# Substitutions in an antibody against a transposase helix-turn-helix protein

A lone phenylalanine stands out among the many charged side chains of this mostly helical site. The target is a transposase putative helix-turn-helix domain-containing protein from Oscillatoriophycideae, and the binder is an antibody Fv.

Target sequence: MEKAYSFRFYPTPKQESLLRRTLGCVRLVYNKALHERTQAWYKKQERVGYAQTSSMLTEWKKQEELDFLNEVSCVPLQQGLRHLQTAFTISALLGSV

Starting design: VH: QVQLVQSGAEVKKPGSSVKVSCKASGGSLLYSPVSWVRQAPGQGLEWMGWIRPITGVINYAQKFQGRVIITADESSNTAYMELNSLKSEDTAVYYCAKRGGVKTPGYGYKPRPGEMIWGQGTMVTVSS VL: DIVLTQTPLSLPVSLGDQASISCRSSQSLVDSNGDNMLHWYLQKPGQSPKLLIYKASNRASGVPDRFSGSGSGTDFTLKISRVEAEDLGVYFCSQDVKKYNLTFGAGTKLELK

Predicted complex (target, then binder):
Amino acid sequence: MEKAYSFRFYPTPKQESLLRRTLGCVRLVYNKALHERTQAWYKKQERVGYAQTSSMLTEWKKQEELDFLNEVSCVPLQQGLRHLQTAFTISALLGSV
Amino acid sequence: QVQLVQSGAEVKKPGSSVKVSCKASGGSLLYSPVSWVRQAPGQGLEWMGWIRPITGVINYAQKFQGRVIITADESSNTAYMELNSLKSEDTAVYYCAKRGGVKTPGYGYKPRPGEMIWGQGTMVTVSS
Amino acid sequence: DIVLTQTPLSLPVSLGDQASISCRSSQSLVDSNGDNMLHWYLQKPGQSPKLLIYKASNRASGVPDRFSGSGSGTDFTLKISRVEAEDLGVYFCSQDVKKYNLTFGAGTKLELK
């Protein structure tokens, strides 16, 4: 039997700010990678996977308008790309029937 | 491309506050900073601060620190500038602006050097 | 803070004259790429500033070749070879060497004698 735990978190204003920034950056990275993977497939029939989107993230962090991505932890950004890969894998398995 | 449309002119009394809105169309405000600049009649341009809406990071010009509040609402694609404790010398046209550029694939944006997209300006008159 | 000092503050001219406007910075405007992040704008009454010259010496799209910019580091010059009526207004230099933390020169009013 699995137990569920309720966890309350009362962040300081600084911690709340960091969480908001981190979530905003994760959303950006996920959506940008989704766009790049989708465009590569529709325009060029190229499959873009996690390794490629991880490389893209490294290049995005070097761009002037995106270098703010360096202000948050890389871990949640990479997790966003892994979640995107899982979504594509599930979609491909479902469509193969 | 991106267009910035500001709220209408306001007449305010000394000691009150004003909140100017800046709504974007043709593109998102989310990923790049929105700046606020003012110009008193017959005077030069005075930078007030900027916000990057996706992170909520803000930088205020020292002159306005403590009196200005810059915010953004992602769902309405709108930035706001609120100036408190108004004085007659705050009478000015208030502009929102962002760096101009071209869209890149995805949510990317490559700025063109020096290019700015300006809102139409909002006249704020402070008089007793 | 980076301070930009424009001279002159008022420049009376006749049409067809040459005009020269100076902008001096309290700090180098060279960014990490070696570019001079100094830009020139023209503002006409009731309008927002319009870009003329970017990165010290590059004309913006649609700007006539009678406008030229020069200089590097801390000293910059805007020149107009033959002033036309449409060139009248206030000229500003501006810097964005640290991206979004802008400063502006006080402006130079180009006006008829």

All structures and binding effects here come from computation, not experiment. Numbering runs sequentially along each chain, following no antibody convention.

At the start, heavy-chain R52, I54 and T55 surround target F68, while heavy-chain R99 and light-chain K99 pair with the acidic patch of target E64, E65 and D67.

## Heavy-chain I to E at position 54

What does a negative charge do here in CDR-H2?

Prediction: The variant scores below the starting design. Heavy-chain I54 rests against target G24, L28 and F68, whereas the glutamate variant cannot be placed reliably. This nonpolar patch probably offers a charge nothing in return for shedding its water.

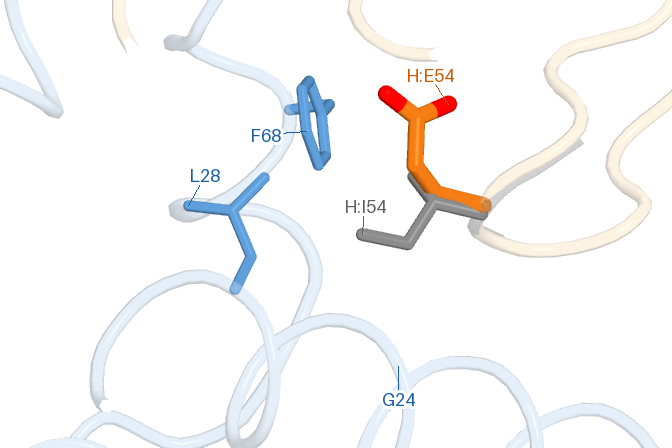
Heavy-chain I to E at position 54, old side chain gray and new orange, with target G24, L28 and F68 in blue. In every panel, a dashed line is a polar contact in that particular model; the text goes by what most predictions agree on, which may be fewer bonds.

## Heavy-chain L to F at position 30, I to Q at 54, G to E at 108 and P to K at 111

What follows from changing all three heavy-chain loops?

Prediction: Binding is predicted to diminish sharply. Heavy-chain I54 gives up its nonpolar side chain, P111 its ring beside target E65, and no dependable pose emerges. Heavy-chain L30 and G108 have no steady contacts to lose, but no single substitution can be blamed.

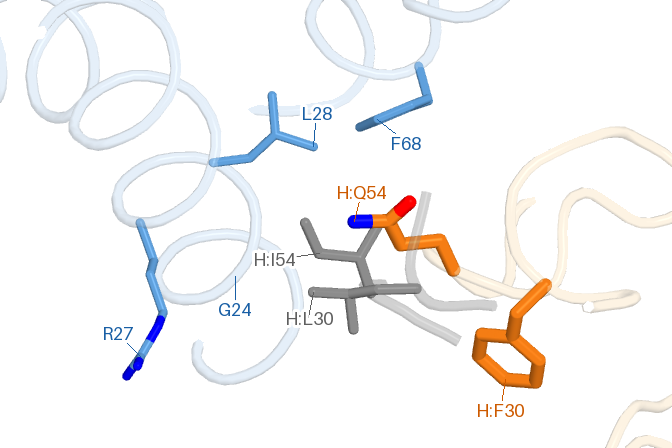
Heavy-chain I to Q at position 54 and L to F at 30, with target G24, R27, L28 and F68.

## Heavy-chain K to T at position 110

Does a shorter, neutral residue in CDR-H3 matter?

Prediction: It is predicted to improve binding, giving the best design so far. Neither residue touches the target steadily. Heavy-chain I54 gains contact with target R27, so the effect may be indirect.

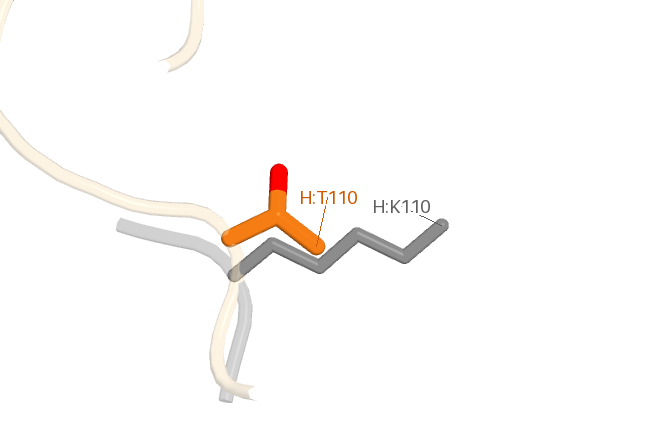
Heavy-chain K to T at position 110, with no target residue close enough to draw.

## Heavy-chain R to L at position 99, G to S at 106, Y to S at 107 and P to I at 111

How does this reworked CDR-H3 fare?

Prediction: It scores far below the best design so far and has no reliable pose. The replaced residues supply salt bridges to target E64 and E65, a backbone hydrogen bond to H35, and packing against N31, K32 and E65. Any of these losses could contribute.

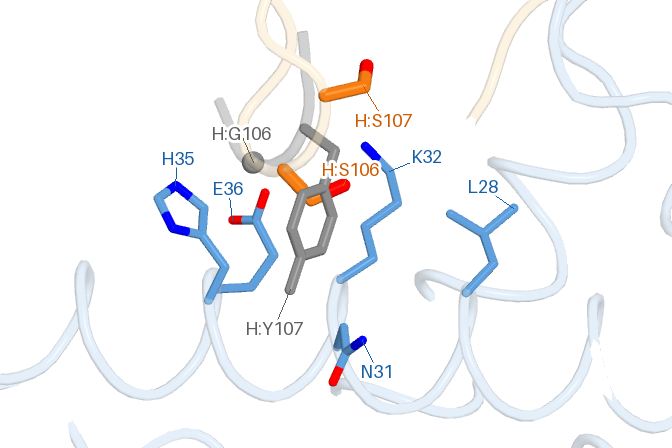
Heavy-chain Y to S at position 107 and G to S at 106, near target N31, K32 and H35.

## Heavy-chain V to L at position 57

What does one more carbon do in CDR-H2?

Prediction: The variant is a poorer predicted binder. Both side chains lie against target R21, so the contacts leave the decline unexplained.

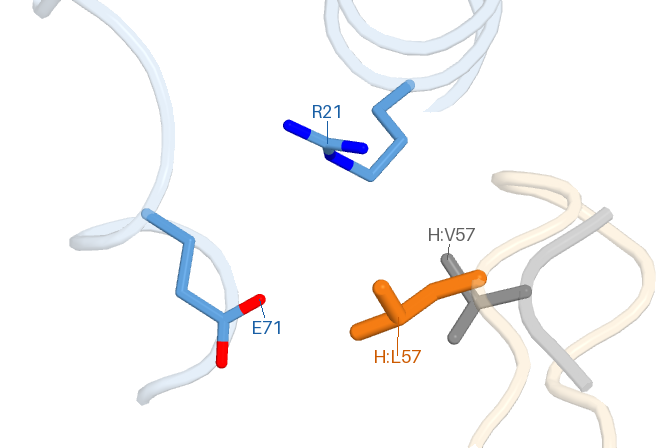
Heavy-chain V to L at position 57, with target R21 and E71.

## Heavy-chain T to I at position 55 and Y to E at 107

What if CDR-H2 loses a hydroxyl and CDR-H3 gains an acid?

Prediction: The pair is predicted to impair binding severely. Heavy-chain T55 contacts target R21 and F68, and heavy-chain Y107 contacts target N31 and K32; with both replaced, placement is uncertain. Isoleucine may crowd the F68 patch, though its effect is not isolated.

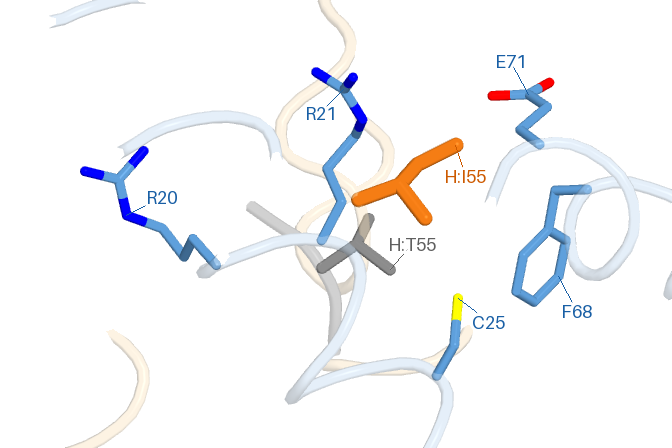
Heavy-chain T to I at position 55, near target R21, C25 and F68.

## Heavy-chain Y to N at position 107

How does a small amide compare with this CDR-H3 ring?

Prediction: It scores below the best design so far. Tyrosine lies along target N31 and K32, while asparagine only grazes K32. Losing that packing with nothing to replace it is the likely cost.

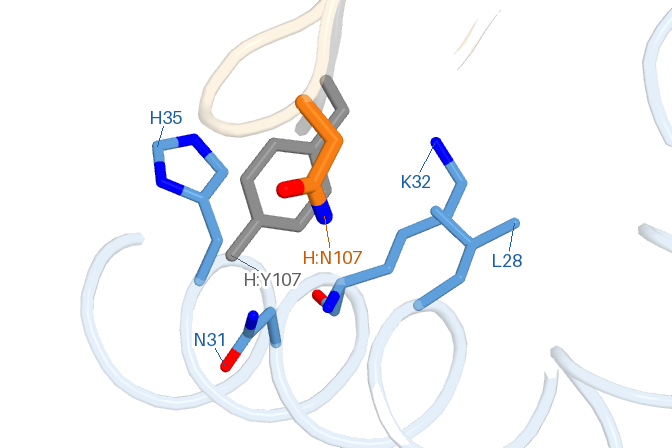
Heavy-chain Y to N at position 107, with target L28, N31, K32 and H35.

## Heavy-chain R to Y at position 99 and Y to R at 107

What happens when two CDR-H3 residues trade places?

Prediction: The result is a far poorer predicted binder, with no trustworthy pose. The swap moves a positive charge from target E64 and E65 toward target K32, plausibly exchanging attraction for repulsion.

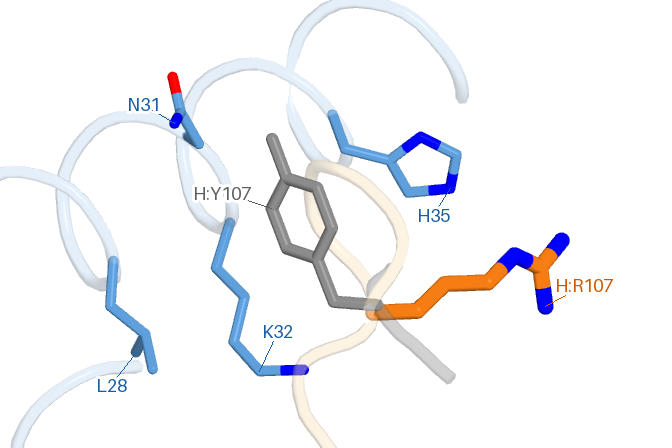
Heavy-chain Y to R at position 107, with target L28, N31, K32 and H35.

## Heavy-chain T to L at position 104 and Y to E at 107

What do leucine and glutamate do together in CDR-H3?

Prediction: They are predicted to boost binding, and both are kept. The pose shifts, and heavy-chain L104 meets target K32, where threonine had no steady contact. Heavy-chain E107 loses the tyrosine's packing. Heavy-chain V102 also reaches target L66, while light-chain Y100 loses its hydrogen bond to target E65. The new packing may outweigh the losses, suggesting that the needs of position 107 depend on its neighbors.

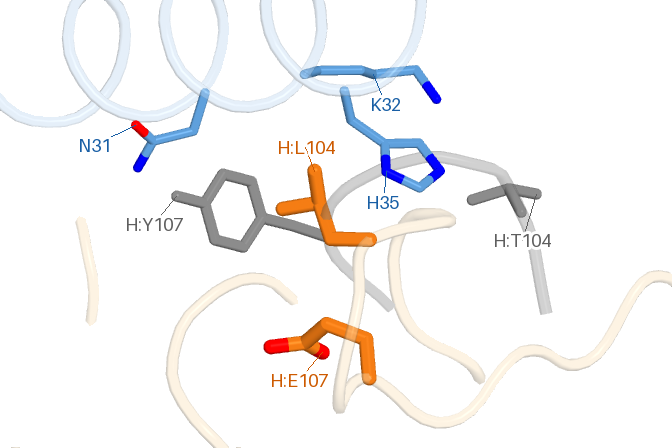
Heavy-chain Y to E at position 107 and T to L at 104, with target N31, K32 and H35.

## Heavy-chain R to L at position 52

How does leucine compare with arginine in CDR-H2?

Prediction: It scores far below the best design so far. Arginine leans on target F68, and the leucine variant has no convincing pose. An aromatic ring can favor arginine's long reach and flat, charged tip, neither of which leucine offers.

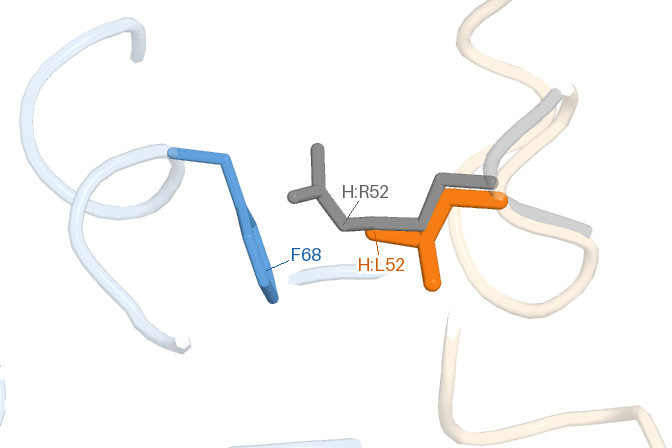
Heavy-chain R to L at position 52, with target F68.

## Heavy-chain Y to V at position 31, K to G at 103 and P to D at 105

What comes of trimming CDR-H1 while making CDR-H3 more acidic?

Prediction: This is a better predicted binder, and all three substitutions carry forward. Heavy-chain V31 keeps contact with target L28 and trades a hydrogen bond to N31 for packing against F68. Heavy-chain position 103 now brushes target L28 instead of K32 and H35, and position 105 stays against H35.

Elsewhere, heavy-chain S32 gains a hydrogen bond to target E65. Heavy-chain I54 exchanges target R27 for F68, heavy-chain L104 exchanges target K32 for R27, and heavy-chain V102 leaves target L66. Fuller coverage of F68 may help, but the credit belongs to the set.

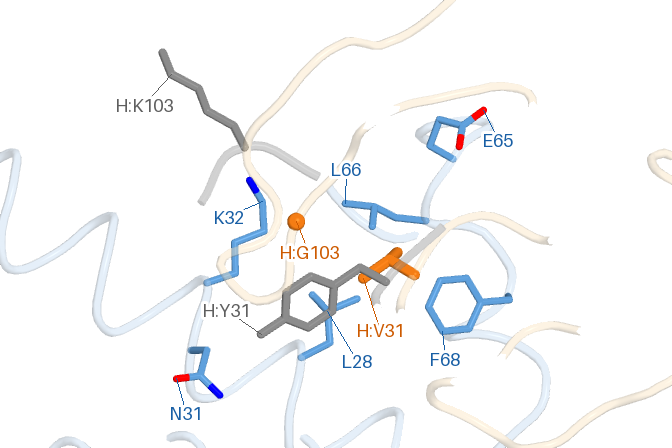
Heavy-chain Y to V at position 31 and K to G at 103, near target L28, N31, K32 and F68.

## Heavy-chain L to F at position 30 and S to L at 32

How does a bulkier CDR-H1 fare?

Prediction: It is predicted to diminish binding greatly. Heavy-chain position 30 skims target R27 either way. Heavy-chain L32 touches target E65 but cannot make serine's hydrogen bond, and E65 also loses its salt bridge to heavy-chain R99. CDR-H3 contacts with target N31 and H35 drop away too. Nonpolar bulk beside the carboxylate may be responsible.

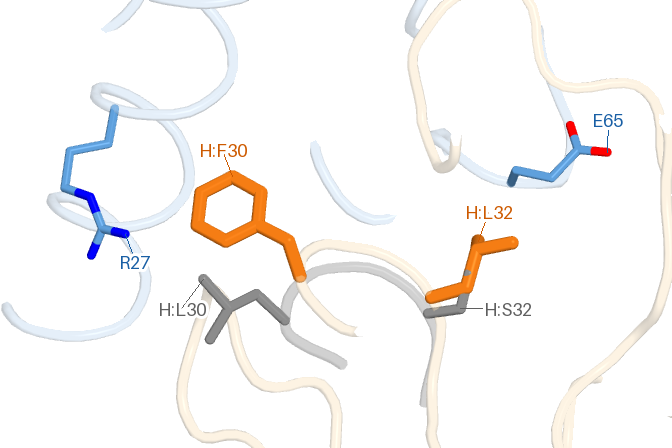
Heavy-chain S to L at position 32 and L to F at 30, with target R27 and E65.

## Heavy-chain D to H at position 105 and G to E at 106, light-chain K to R at 99

What if CDR-H3 and CDR-L3 change together?

Prediction: The variant scores below the best design so far. Light-chain R99 preserves lysine's bonds to target D67 and the E64 backbone, and light-chain Y100 regains target E65. The cost more likely lies in the heavy chain: position 105 leaves target H35, 106 and 107 lose their bonds to K32, and 104 leaves R27 and N31.

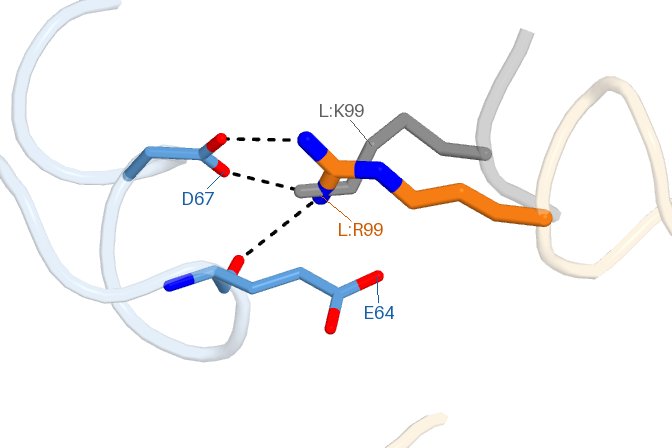
Light-chain K to R at position 99, with target E64 and D67.

## Heavy-chain R to A at position 99 and L to H at 104

What do alanine and histidine bring to CDR-H3?

Prediction: They make a much poorer predicted binder. Neither holds a steady contact, so the salt bridges to target E64 and E65 and the packing against R27 and N31 vanish. Heavy-chain S32 and E107 also lose their bonds to target E65 and K32, suggesting wider loosening.

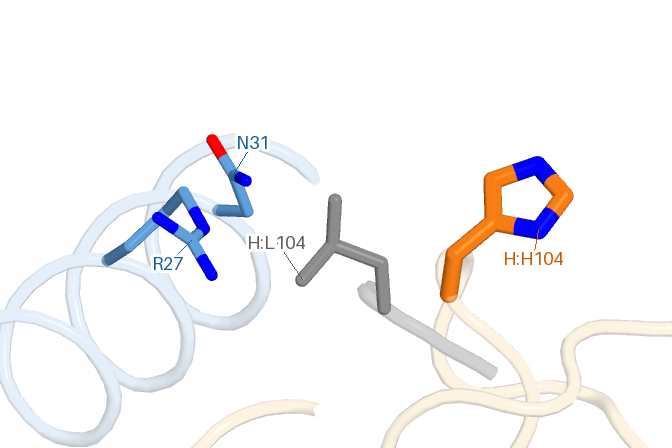
Heavy-chain L to H at position 104, with target R27 and N31.

## Heavy-chain L to F at position 30, V to A at 102 and D to N at 105

How do three conservative substitutions in CDR-H1 and CDR-H3 add up?

Prediction: They are predicted to impair binding. In order, they lose a glancing contact with target R27 and packing against E65 and H35. Light-chain Y100 regains its hydrogen bond to target E65, apparently too little to offset these and further losses at heavy-chain S32, L104 and E107.

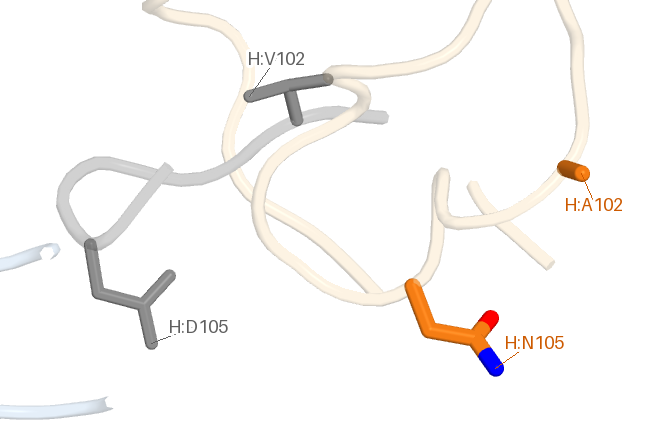
Heavy-chain D to N at position 105 and V to A at 102, with no target residue close enough to draw.

## Heavy-chain P to S at position 53, T to F at 110, P to T at 111 and M to Y at 116

What if CDR-H2 and CDR-H3 each lose a proline, and CDR-H3 gains two aromatic rings?

Prediction: The variant scores above the best design so far and replaces it. Heavy-chain F110 spreads over target E64 and E65, where threonine scarcely reached E65. Heavy-chain positions 32, 99 and 111 lose their interactions with E65, while 53 and 116 still lack steady contacts. The ring may cover the glutamates' carbon stems, but its contribution is not isolated.

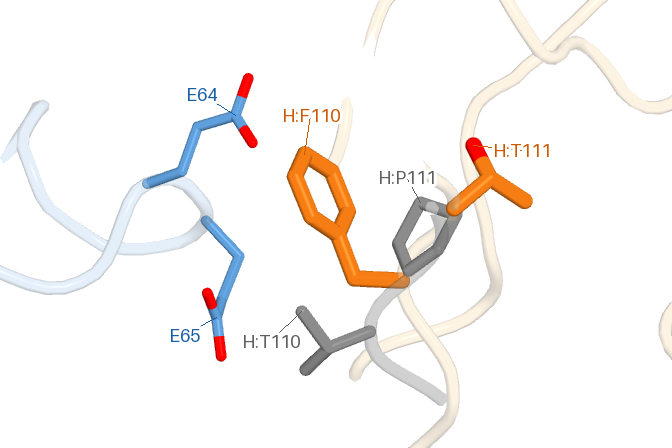
Heavy-chain T to F at position 110 and P to T at 111, with target E64 and E65.

## Heavy-chain I to F at position 54, V to K at 57 and E to Y at 107

How do larger CDR-H2 residues combine with the original CDR-H3 tyrosine?

Prediction: The variant scores far below the best design so far and cannot be positioned with confidence. Phenylalanine may overfill isoleucine's place against target G24, L28 and F68, and lysine may repel target R21, which valine contacts. Tyrosine also removes the salt bridge to target K32.

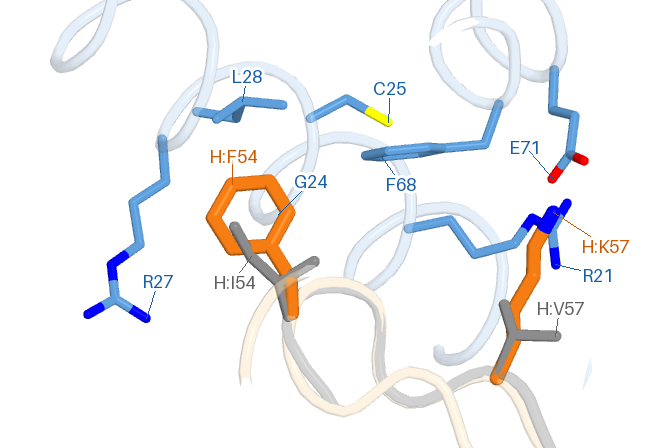
Heavy-chain I to F at position 54 and V to K at 57, near target R21, G24, L28 and F68.

## What does this target want from a binder?

The best design overall is the variant that introduces heavy-chain S53, F110, T111 and Y116, while retaining V31, G103, L104, D105 and E107. It scores far above the start, and its interface is confidently predicted.

Final design: VH: QVQLVQSGAEVKKPGSSVKVSCKASGGSLLVSPVSWVRQAPGQGLEWMGWIRSITGVINYAQKFQGRVIITADESSNTAYMELNSLKSEDTAVYYCAKRGGVGLDGEGYFTRPGEYIWGQGTMVTVSS VL: DIVLTQTPLSLPVSLGDQASISCRSSQSLVDSNGDNMLHWYLQKPGQSPKLLIYKASNRASGVPDRFSGSGSGTDFTLKISRVEAEDLGVYFCSQDVKKYNLTFGAGTKLELK

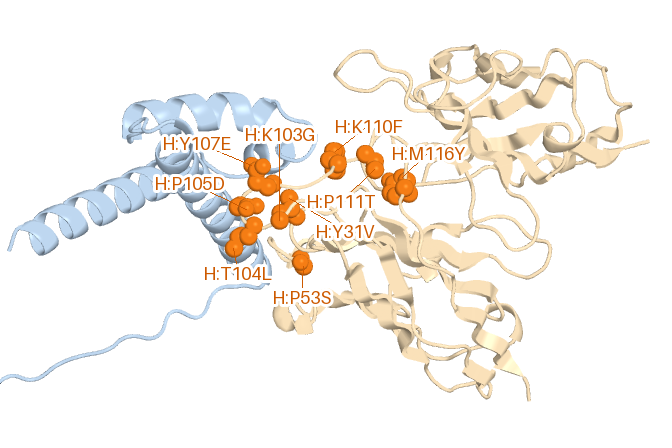
The final complex, target pale blue and binder pale orange, with side chains that differ from the start as orange spheres.

The predictions favor surrounding target F68 with heavy-chain V31, R52, I54 and T55, with V57 beside target R21. Single substitutions give the clearest support for arginine at 52, nonpolar isoleucine at 54 and compact valine at 57.

At the acidic patch, they favor positive charges: heavy-chain R99 for target E64 and light-chain K99 for target D67, with aromatic heavy-chain F110 alongside. Target R27 and K32 take the opposite charge, from heavy-chain E74 and E107, although the latter sits near the like charge of target E36. Heavy-chain L104 and D105 add packing against target R27, N31 and H35.

The predictions argue against an acid at heavy-chain position 54 and leucine at 52 or 57. Less certainly, because the substitutions come in groups, they also disfavor removing heavy-chain R99 or adding nonpolar bulk at heavy-chain positions 30 and 32.